# Fitting an antibody to a GIY-YIG nuclease surface

How does an antibody grip a surface that is mostly polar? Charges and hydroxyls already have good partners in water, so a binder must repay every one it buries. That was the problem posed by this site on a bacterial GIY-YIG nuclease family protein, where helix, strand and loop brought acidic, basic and a few hydrophobic side chains together.

The target sequence: MYYVYILQSKKNQSLYIGYTTDIEKRLTEHNSGKSQATRPFRPYELIYYEAFVNMKDAKSREEYLKSGWGRRTINKMLKNYFL

The starting antibody Fv: VH: QVQLKQSGPGLVQPSQSLSITCTVSGFGFELYSFHWVRQSPGKGLEWLGVIRADGKTYYNTPFTSRLSINKDNSKSQVFFKMNSLQSNDTAIYYCARTSPIIAPHFEYWGQGTLVTVSA VL: DILLTQSPVILSVSPGERVSFSCRASQSIYAASHWYQQRTNGSPRLLIKYADFLNDGIPSRFSGSGSGTDFTLSINSVESEDIADYYCQQVESYPYTFGAGTKLELK

Modelled complex:
Amino acid sequence: MYYVYILQSKKNQSLYIGYTTDIEKRLTEHNSGKSQATRPFRPYELIYYEAFVNMKDAKSREEYLKSGWGRRTINKMLKNYFL
Amino acid sequence: QVQLKQSGPGLVQPSQSLSITCTVSGFGFELYSFHWVRQSPGKGLEWLGVIRADGKTYYNTPFTSRLSINKDNSKSQVFFKMNSLQSNDTAIYYCARTSPIIAPHFEYWGQGTLVTVSA
Amino acid sequence: DILLTQSPVILSVSPGERVSFSCRASQSIYAASHWYQQRTNGSPRLLIKYADFLNDGIPSRFSGSGSGTDFTLSINSVESEDIADYYCQQVESYPYTFGAGTKLELK
Repeated sequence: MYYVYILQSKKNQSLYIGYTTDIEKRLTEHNSGKSQATRPFRPYELIYYEAFVNMKDAKSREEYLKSGWGRRTINKMLKNYFL
Repeated sequence: QVQLKQSGPGLVQPSQSLSITCTVSGFGFELYSFHWVRQSPGKGLEWLGVIRADGKTYYNTPFTSRLSINKDNSKSQVFFKMNSLQSNDTAIYYCARTSPIIAPHFEYWGQGTLVTVSA
Repeated sequence: DILLTQSPVILSVSPGERVSFSCRASQSIYAASHWYQQRTNGSPRLLIKYADFLNDGIPSRFSGSGSGTDFTLSINSVESEDIADYYCQQVESYPYTFGAGTKLELK
């Protein structure tokens, strides 16, 4: 399975959107400081993920969720979490 | 509150199997990973394995041939079975749940099950 | 497997003193280190996550530091309730591993 995931920083509440085949391992990489992009605002919590059987579908979804329309989608589907 | 309650036998004959059930309270049992850890006086804490939310299992190398971890989402139970016990398997056995979901740190622990392997 | 070496085996201190617990990893684990407290007859209690992040509900006298191979747990001013064994854990890779523990006792 191929996963697209959303993390939220416990430090500044910023969102990080990524792609992985192993969410647990990838979350540890972010929170242990191994990833430069997320290191300054660790730790993060997983707040959403989607699973795909096809890698290209997962990559396309990742690109969409990173877009301005994707941010609107995130705010709608997680409206109760962000309240 | 989340509670992990363990049951199972305390005394086991050599070469027999050990079975422990971890019963978990609270919502969302199916969303979490459950780990098993044992503690002996000479070795401290030793990680045995995990069952992830999706049912995949990973075992510490020395135990891959004799350890089986299963779960029943409808009963909120995790099952630990280890075969071919010997005296050096005498330990306190714990189940642990991660928090939040899909995190590698063990927030909630069972009370422990003392397992003694008789001669 | 990643070996964690804790030192010393026993720490003996007076109430109010500052203490530090050492944990060394056999290879870099970045900040993928956790700390647990275990009181006599109790289950482990999570204190510190990812080397330096204090778990919810843990007193602020506890702190953690380090990255790479060297990690430290500190208690700023030891209280009698802190008498316990302390374990470090690595979560960089399976199999997860623990140190052998450090016992804290009062003089």

All structures and binding effects here were computed, and none was measured in an experiment. Binder residues are labelled VH or VL and numbered sequentially along each chain, not by an antibody scheme. Each round was built on the current lead and compared with it.

## 1. VL positions 30, 52 and 53

We began with VL Y30->Q, D52->T and F53->L, and predicted binding was much weaker. The original residues had rested against target S32 and K34, formed a salt bridge with R42, and covered P43, respectively. The variant could not be placed reliably, and no single replacement could be blamed.

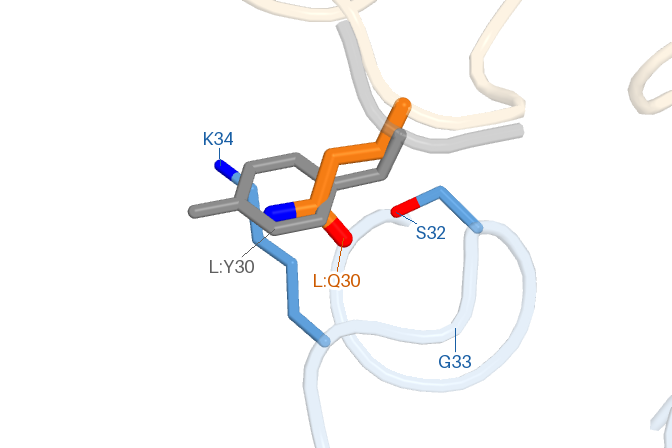
VL Y30->Q near target S32, G33 and K34, with the old side chain gray, the new one orange and the target blue. These views use one predicted model apiece and draw its polar contacts as dashes; some don't hold up in repeat predictions, and the text doesn't count them.

## 2. VH positions 33 and 54, VL position 31

With VH S33->Y, VH D54->E and VL A31->K, the design was far less likely to bind, by the model. The VH residues had only grazed the target, but VL A31 had nestled against target S32, hydrogen bonding backbone to backbone. Larger side chains may have crowded the interface, though no dependable pose emerged to show it.

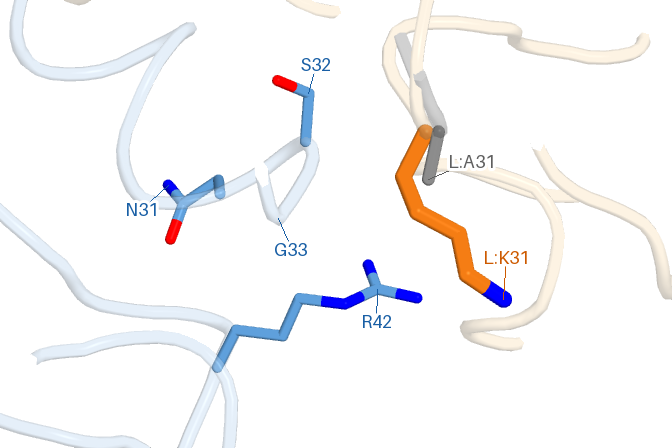
VL A31->K, overlaid on the earlier pose, near target N31, S32 and R42.

## 3. VL position 52

VL D52->E raised predicted affinity and became the current lead. Both acids formed a salt bridge with target R42, so glutamate's extra methylene perhaps allowed a more comfortable geometry. The gain came despite losing a hydrogen bond from VL Y50 to the backbone of that arginine.

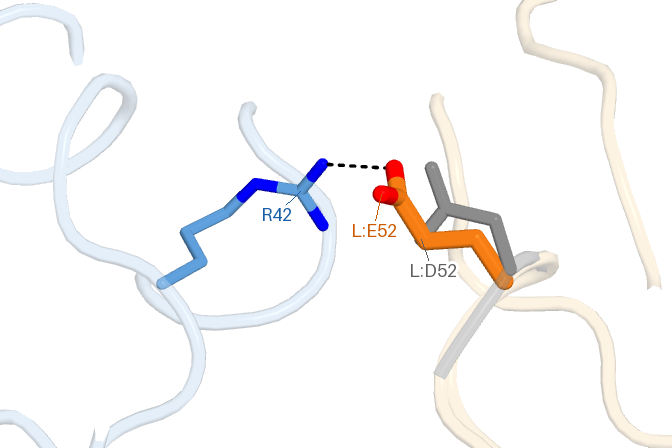
VL D52->E beside target R42.

## 4. VH position 104

VH P104->W was predicted to impair binding. Proline had scarcely reached target T28, whereas tryptophan lay against L27 and P43. VH S33 gained a hydrogen bond to target E24, but VL Y96 lost one, and VH P100 left target E45. The bulky ring seemed to gain contact at its neighbours' expense.

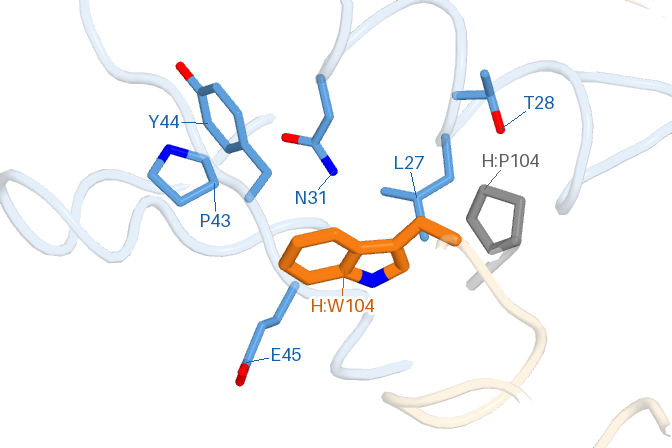
VH P104->W among target L27, T28 and P43.

## 5. VL position 53

Predicted affinity was lower with VL F53->Q. Phenylalanine had covered target R42 and P43, while glutamine kept only P43. The VL E52 salt bridge disappeared, as did packing by VH P100 and I102. The ring may have helped hold the arginine in place for its acidic partner.

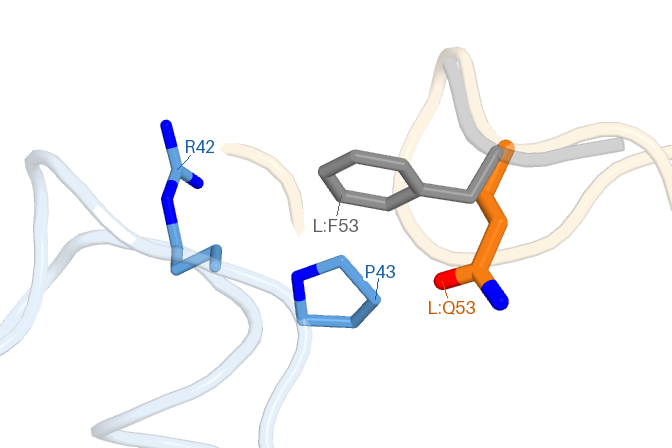
VL F53->Q beside target R42 and P43.

## 6. VL position 32

After VL A32->S, predicted binding was weaker. Alanine had just brushed target T28 and S32, and the new hydroxyl hydrogen bonded to target S32. Why would that not help? One possibility is that the bond failed to repay the cost of stripping water from the hydroxyl.

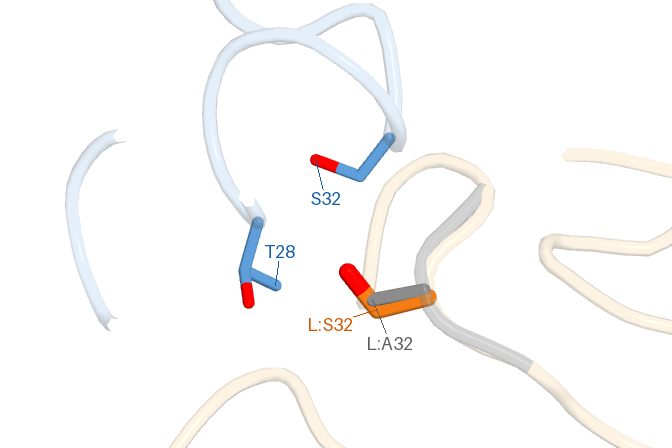
VL A32->S near target T28 and S32.

## 7. VL position 53

VL F53->M was predicted to impair binding severely. Methionine touched target R42 and P43 just as phenylalanine had, so the contacts did not explain the drop. Taken with the glutamine result, it suggested that a flat, rigid ring suited this patch better than a flexible chain.

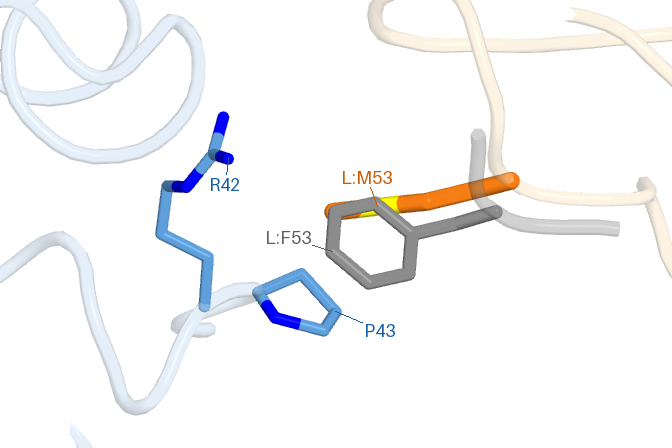
VL F53->M against target R42 and P43.

## 8. VL position 30

VL Y30->S left predicted affinity essentially unchanged, and the current lead stayed. Little serine still lay against target S32 and K34, which implied that tyrosine's ring added little there.

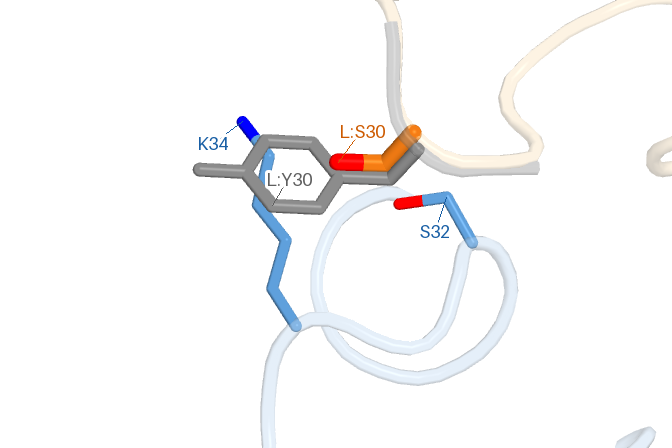
VL Y30->S beside target S32 and K34.

## 9. VL position 50

VL Y50->N made the design much less likely to bind, by the model. Tyrosine had leaned on target N31, and with asparagine no trustworthy pose was found. This lone replacement marked the tyrosine as a probable anchor, whose broad face a short amide could not supply.

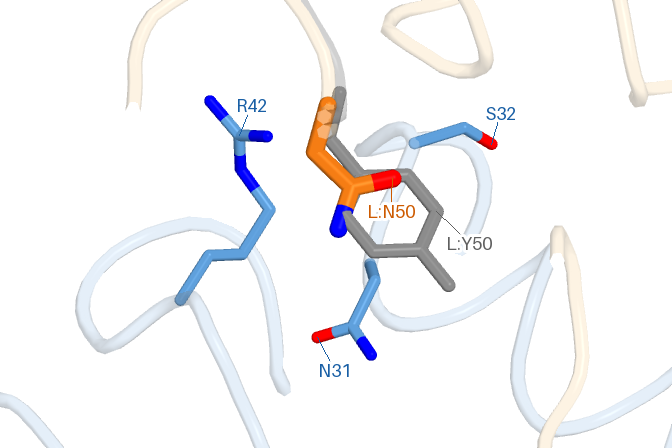
VL Y50->N, overlaid on the earlier pose, near target N31, S32 and R42.

## 10. VH position 104

For VH P104->N, predicted binding was stronger, and this became the current lead. Where proline had hardly met target T28, asparagine hydrogen bonded to it. VL Y50 also settled against target S32, although VL Y96 lost its bond to target E24. A compact polar group apparently fitted here better than tryptophan's bulk.

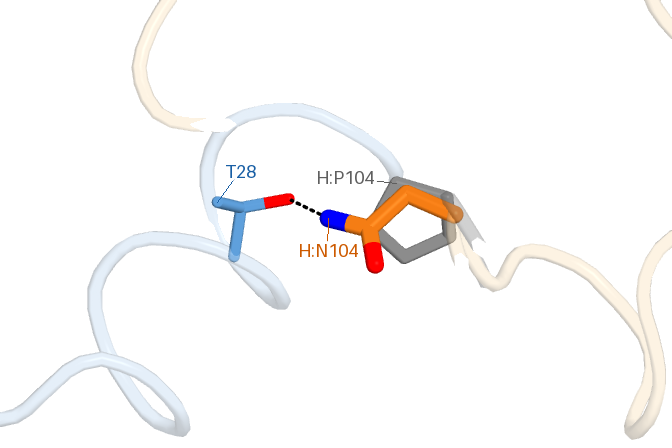
VH P104->N beside target T28.

## 11. VL positions 91, 94 and 96

Together, VL V91->E, Y94->F and Y96->H gave much lower predicted affinity. Glutamate improved on valine's glancing contact by hydrogen bonding to target T28, but VH N104 lost its own bond there, hinting at competition. Phenylalanine lacked the hydroxyl that had bonded to target E24, and histidine made no lasting contact. VH P100 and VL Y50 also lost packing, leaving the individual costs unresolved.

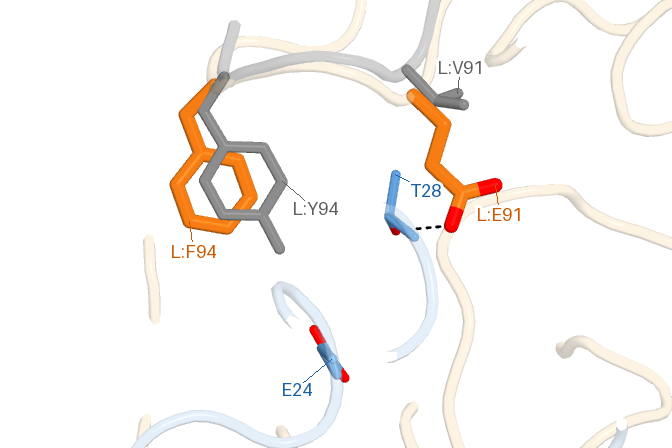
VL V91->E and Y94->F with target E24 and T28.

## 12. VH position 33, VL positions 52 and 53

Predicted binding was far weaker with VH S33->R, VL E52->K and VL F53->Y. Arginine turned a hydrogen bond with target E24 into a salt bridge, and tyrosine preserved the ring's contacts. Lysine, however, put a positive charge beside target R42, where an acid had paired with it. That repulsion was a plausible cause, though it was not tested alone.

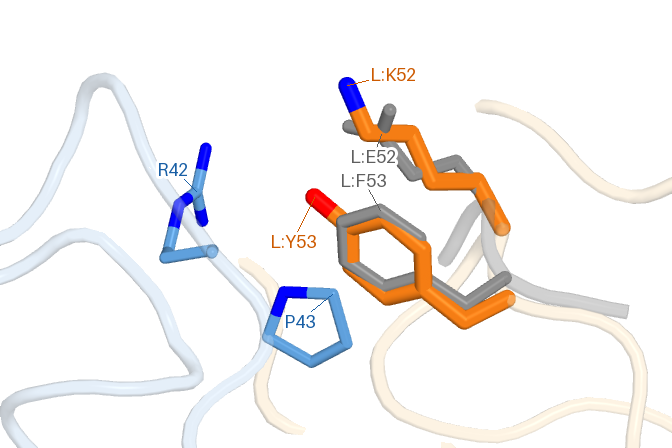
VL F53->Y and E52->K near target R42 and P43.

## 13. VH positions 101, 102 and 105

VH I101->S, I102->T and H105->V were predicted to improve binding, and all three entered the current lead. Position 101 traded packing on target L46 for a backbone-to-backbone hydrogen bond with it. Position 102 gave up broad packing around target I23 and L46 for light touches, and 105 had no persistent contact before or after.

Meanwhile VH A103 settled on target E24 and L27, and VL Y50 hydrogen bonded to T28, while VH P100 and VL Y94 lost contacts. The loop seemed to have reseated itself, but the credit belonged to the set.

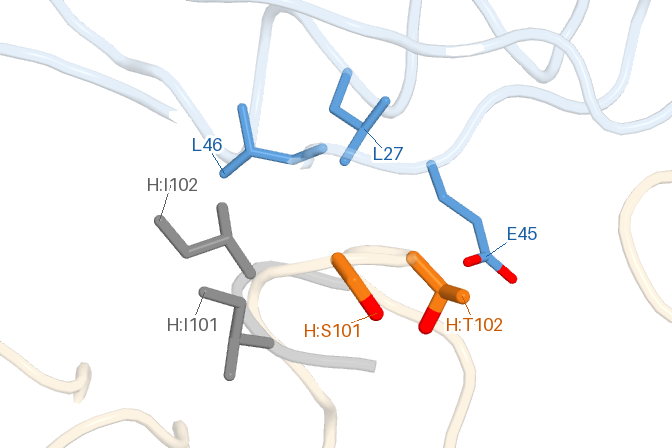
VH I102->T and I101->S near target L27, E45 and L46, with the old binder overlaid on the new pose.

## 14. VH position 101

VH S101->R made no real difference to predicted binding and was not kept. Arginine retained the backbone bond with target L46 and added a salt bridge with E45. Desolvating and ordering that long side chain may have cancelled the attraction.

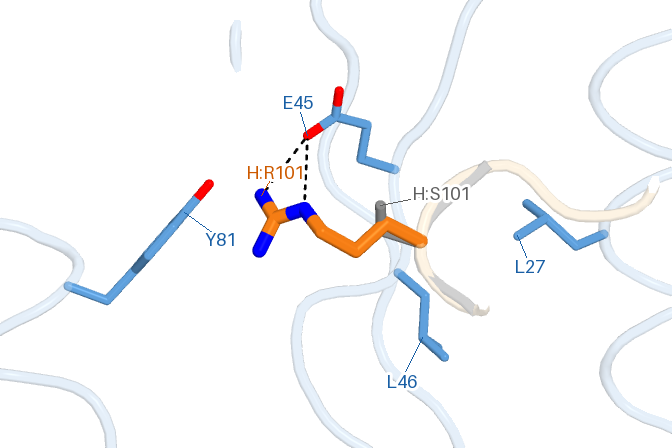
VH S101->R near target E45 and L46.

## 15. VL position 30

With VL Y30->W, predicted affinity was about level, so tyrosine remained. Tryptophan met the same target S32 and K34. Since serine had done equally well, side-chain size appeared to matter little here.

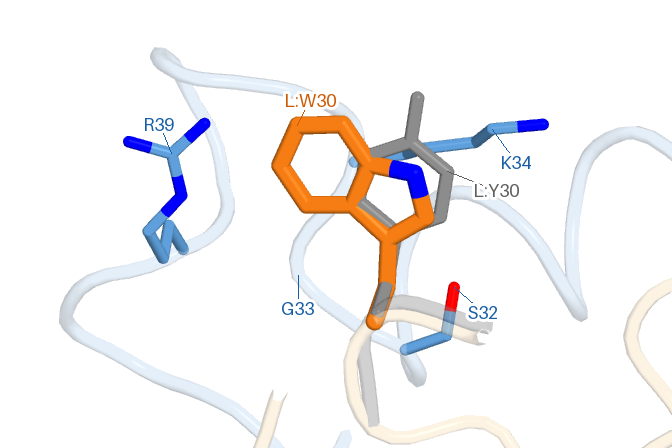
VL Y30->W near target S32 and K34.

## 16. VL position 92

VL E92->P lowered predicted affinity. Glutamate's salt bridge with target K34 gave way to proline packing on T28, and VH T102 gained contact with target E45. These additions apparently could not make up for the lost charge pair, and proline may also have constrained the loop.

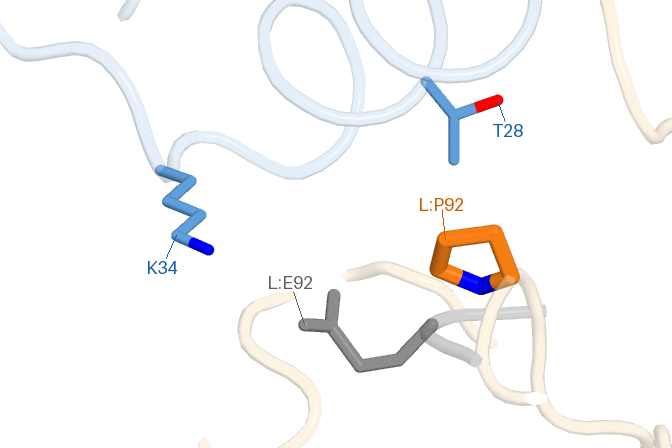
VL E92->P with target T28 and K34.

## 17. VH position 103, VL positions 29 and 30

The combination of VH A103->Y, VL I29->Y and VL Y30->E was far less likely to bind, by the model. VH Y103 extended alanine's contacts to target I23 and L46, VL Y29 remained peripheral, and VL E30 kept target K34 but lost S32. VL Y50 no longer bonded to target T28. Added bulk may have shifted the interface, but the replacements were not separated.

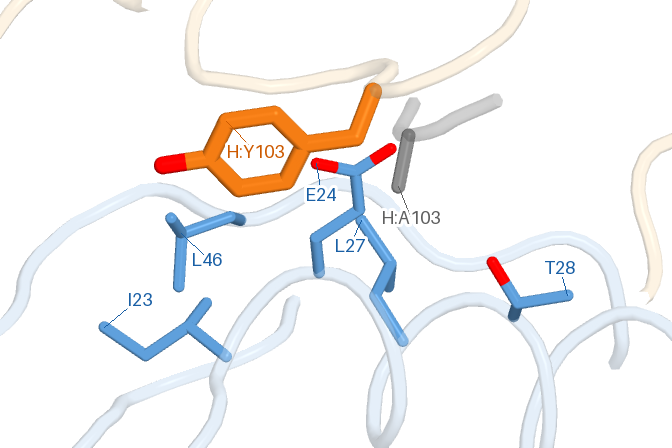
VH A103->Y among target I23, E24, L27, T28 and L46.

## What this target wants

The best design came from round 13 and carried VL D52->E with VH I101->S, I102->T, P104->N and H105->V. Its predicted binding was much stronger than at the start, and its interface was modelled with confidence.

Its sequence: VH: QVQLKQSGPGLVQPSQSLSITCTVSGFGFELYSFHWVRQSPGKGLEWLGVIRADGKTYYNTPFTSRLSINKDNSKSQVFFKMNSLQSNDTAIYYCARTSPSTANVFEYWGQGTLVTVSA VL: DILLTQSPVILSVSPGERVSFSCRASQSIYAASHWYQQRTNGSPRLLIKYAEFLNDGIPSRFSGSGSGTDFTLSINSVESEDIADYYCQQVESYPYTFGAGTKLELK

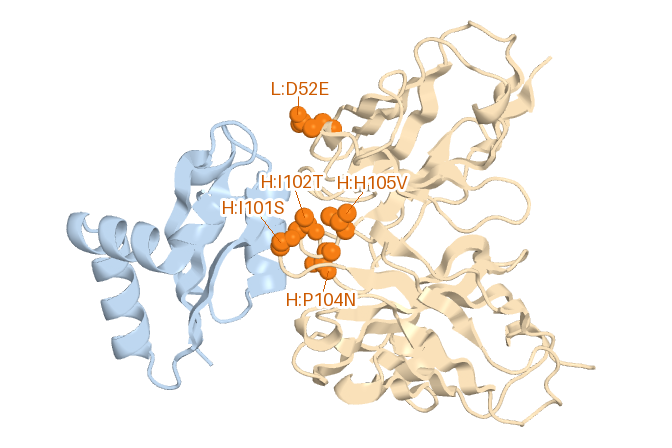
The final complex, with the target pale blue, the binder pale orange and the changed side chains as orange spheres.

The predictions favored acids facing the target's basic loop residues: VL E52 for R42 and VL E92 for K34. They favored aromatic rings at VL Y50, over target T28, N31 and S32, and at VL F53, over R42 and P43. VH R52 paired with target D22 and E24, though it was never varied.

In the heavy-chain loop, the model preferred compact residues, with VH N104 bonding to target T28, VH A103 resting on E24 and L27, and the backbone of VH 101 meeting L46. VL A31 made a similar backbone bond with target S32. Side chains at VL 30 and VH 101 had latitude.

The computed results argued against removing those rings or acids, putting bulk at VH 104 or a hydroxyl at VL 32, and, less certainly, placing a positive charge beside target R42. An extra contact alone was no guarantee of stronger predicted binding.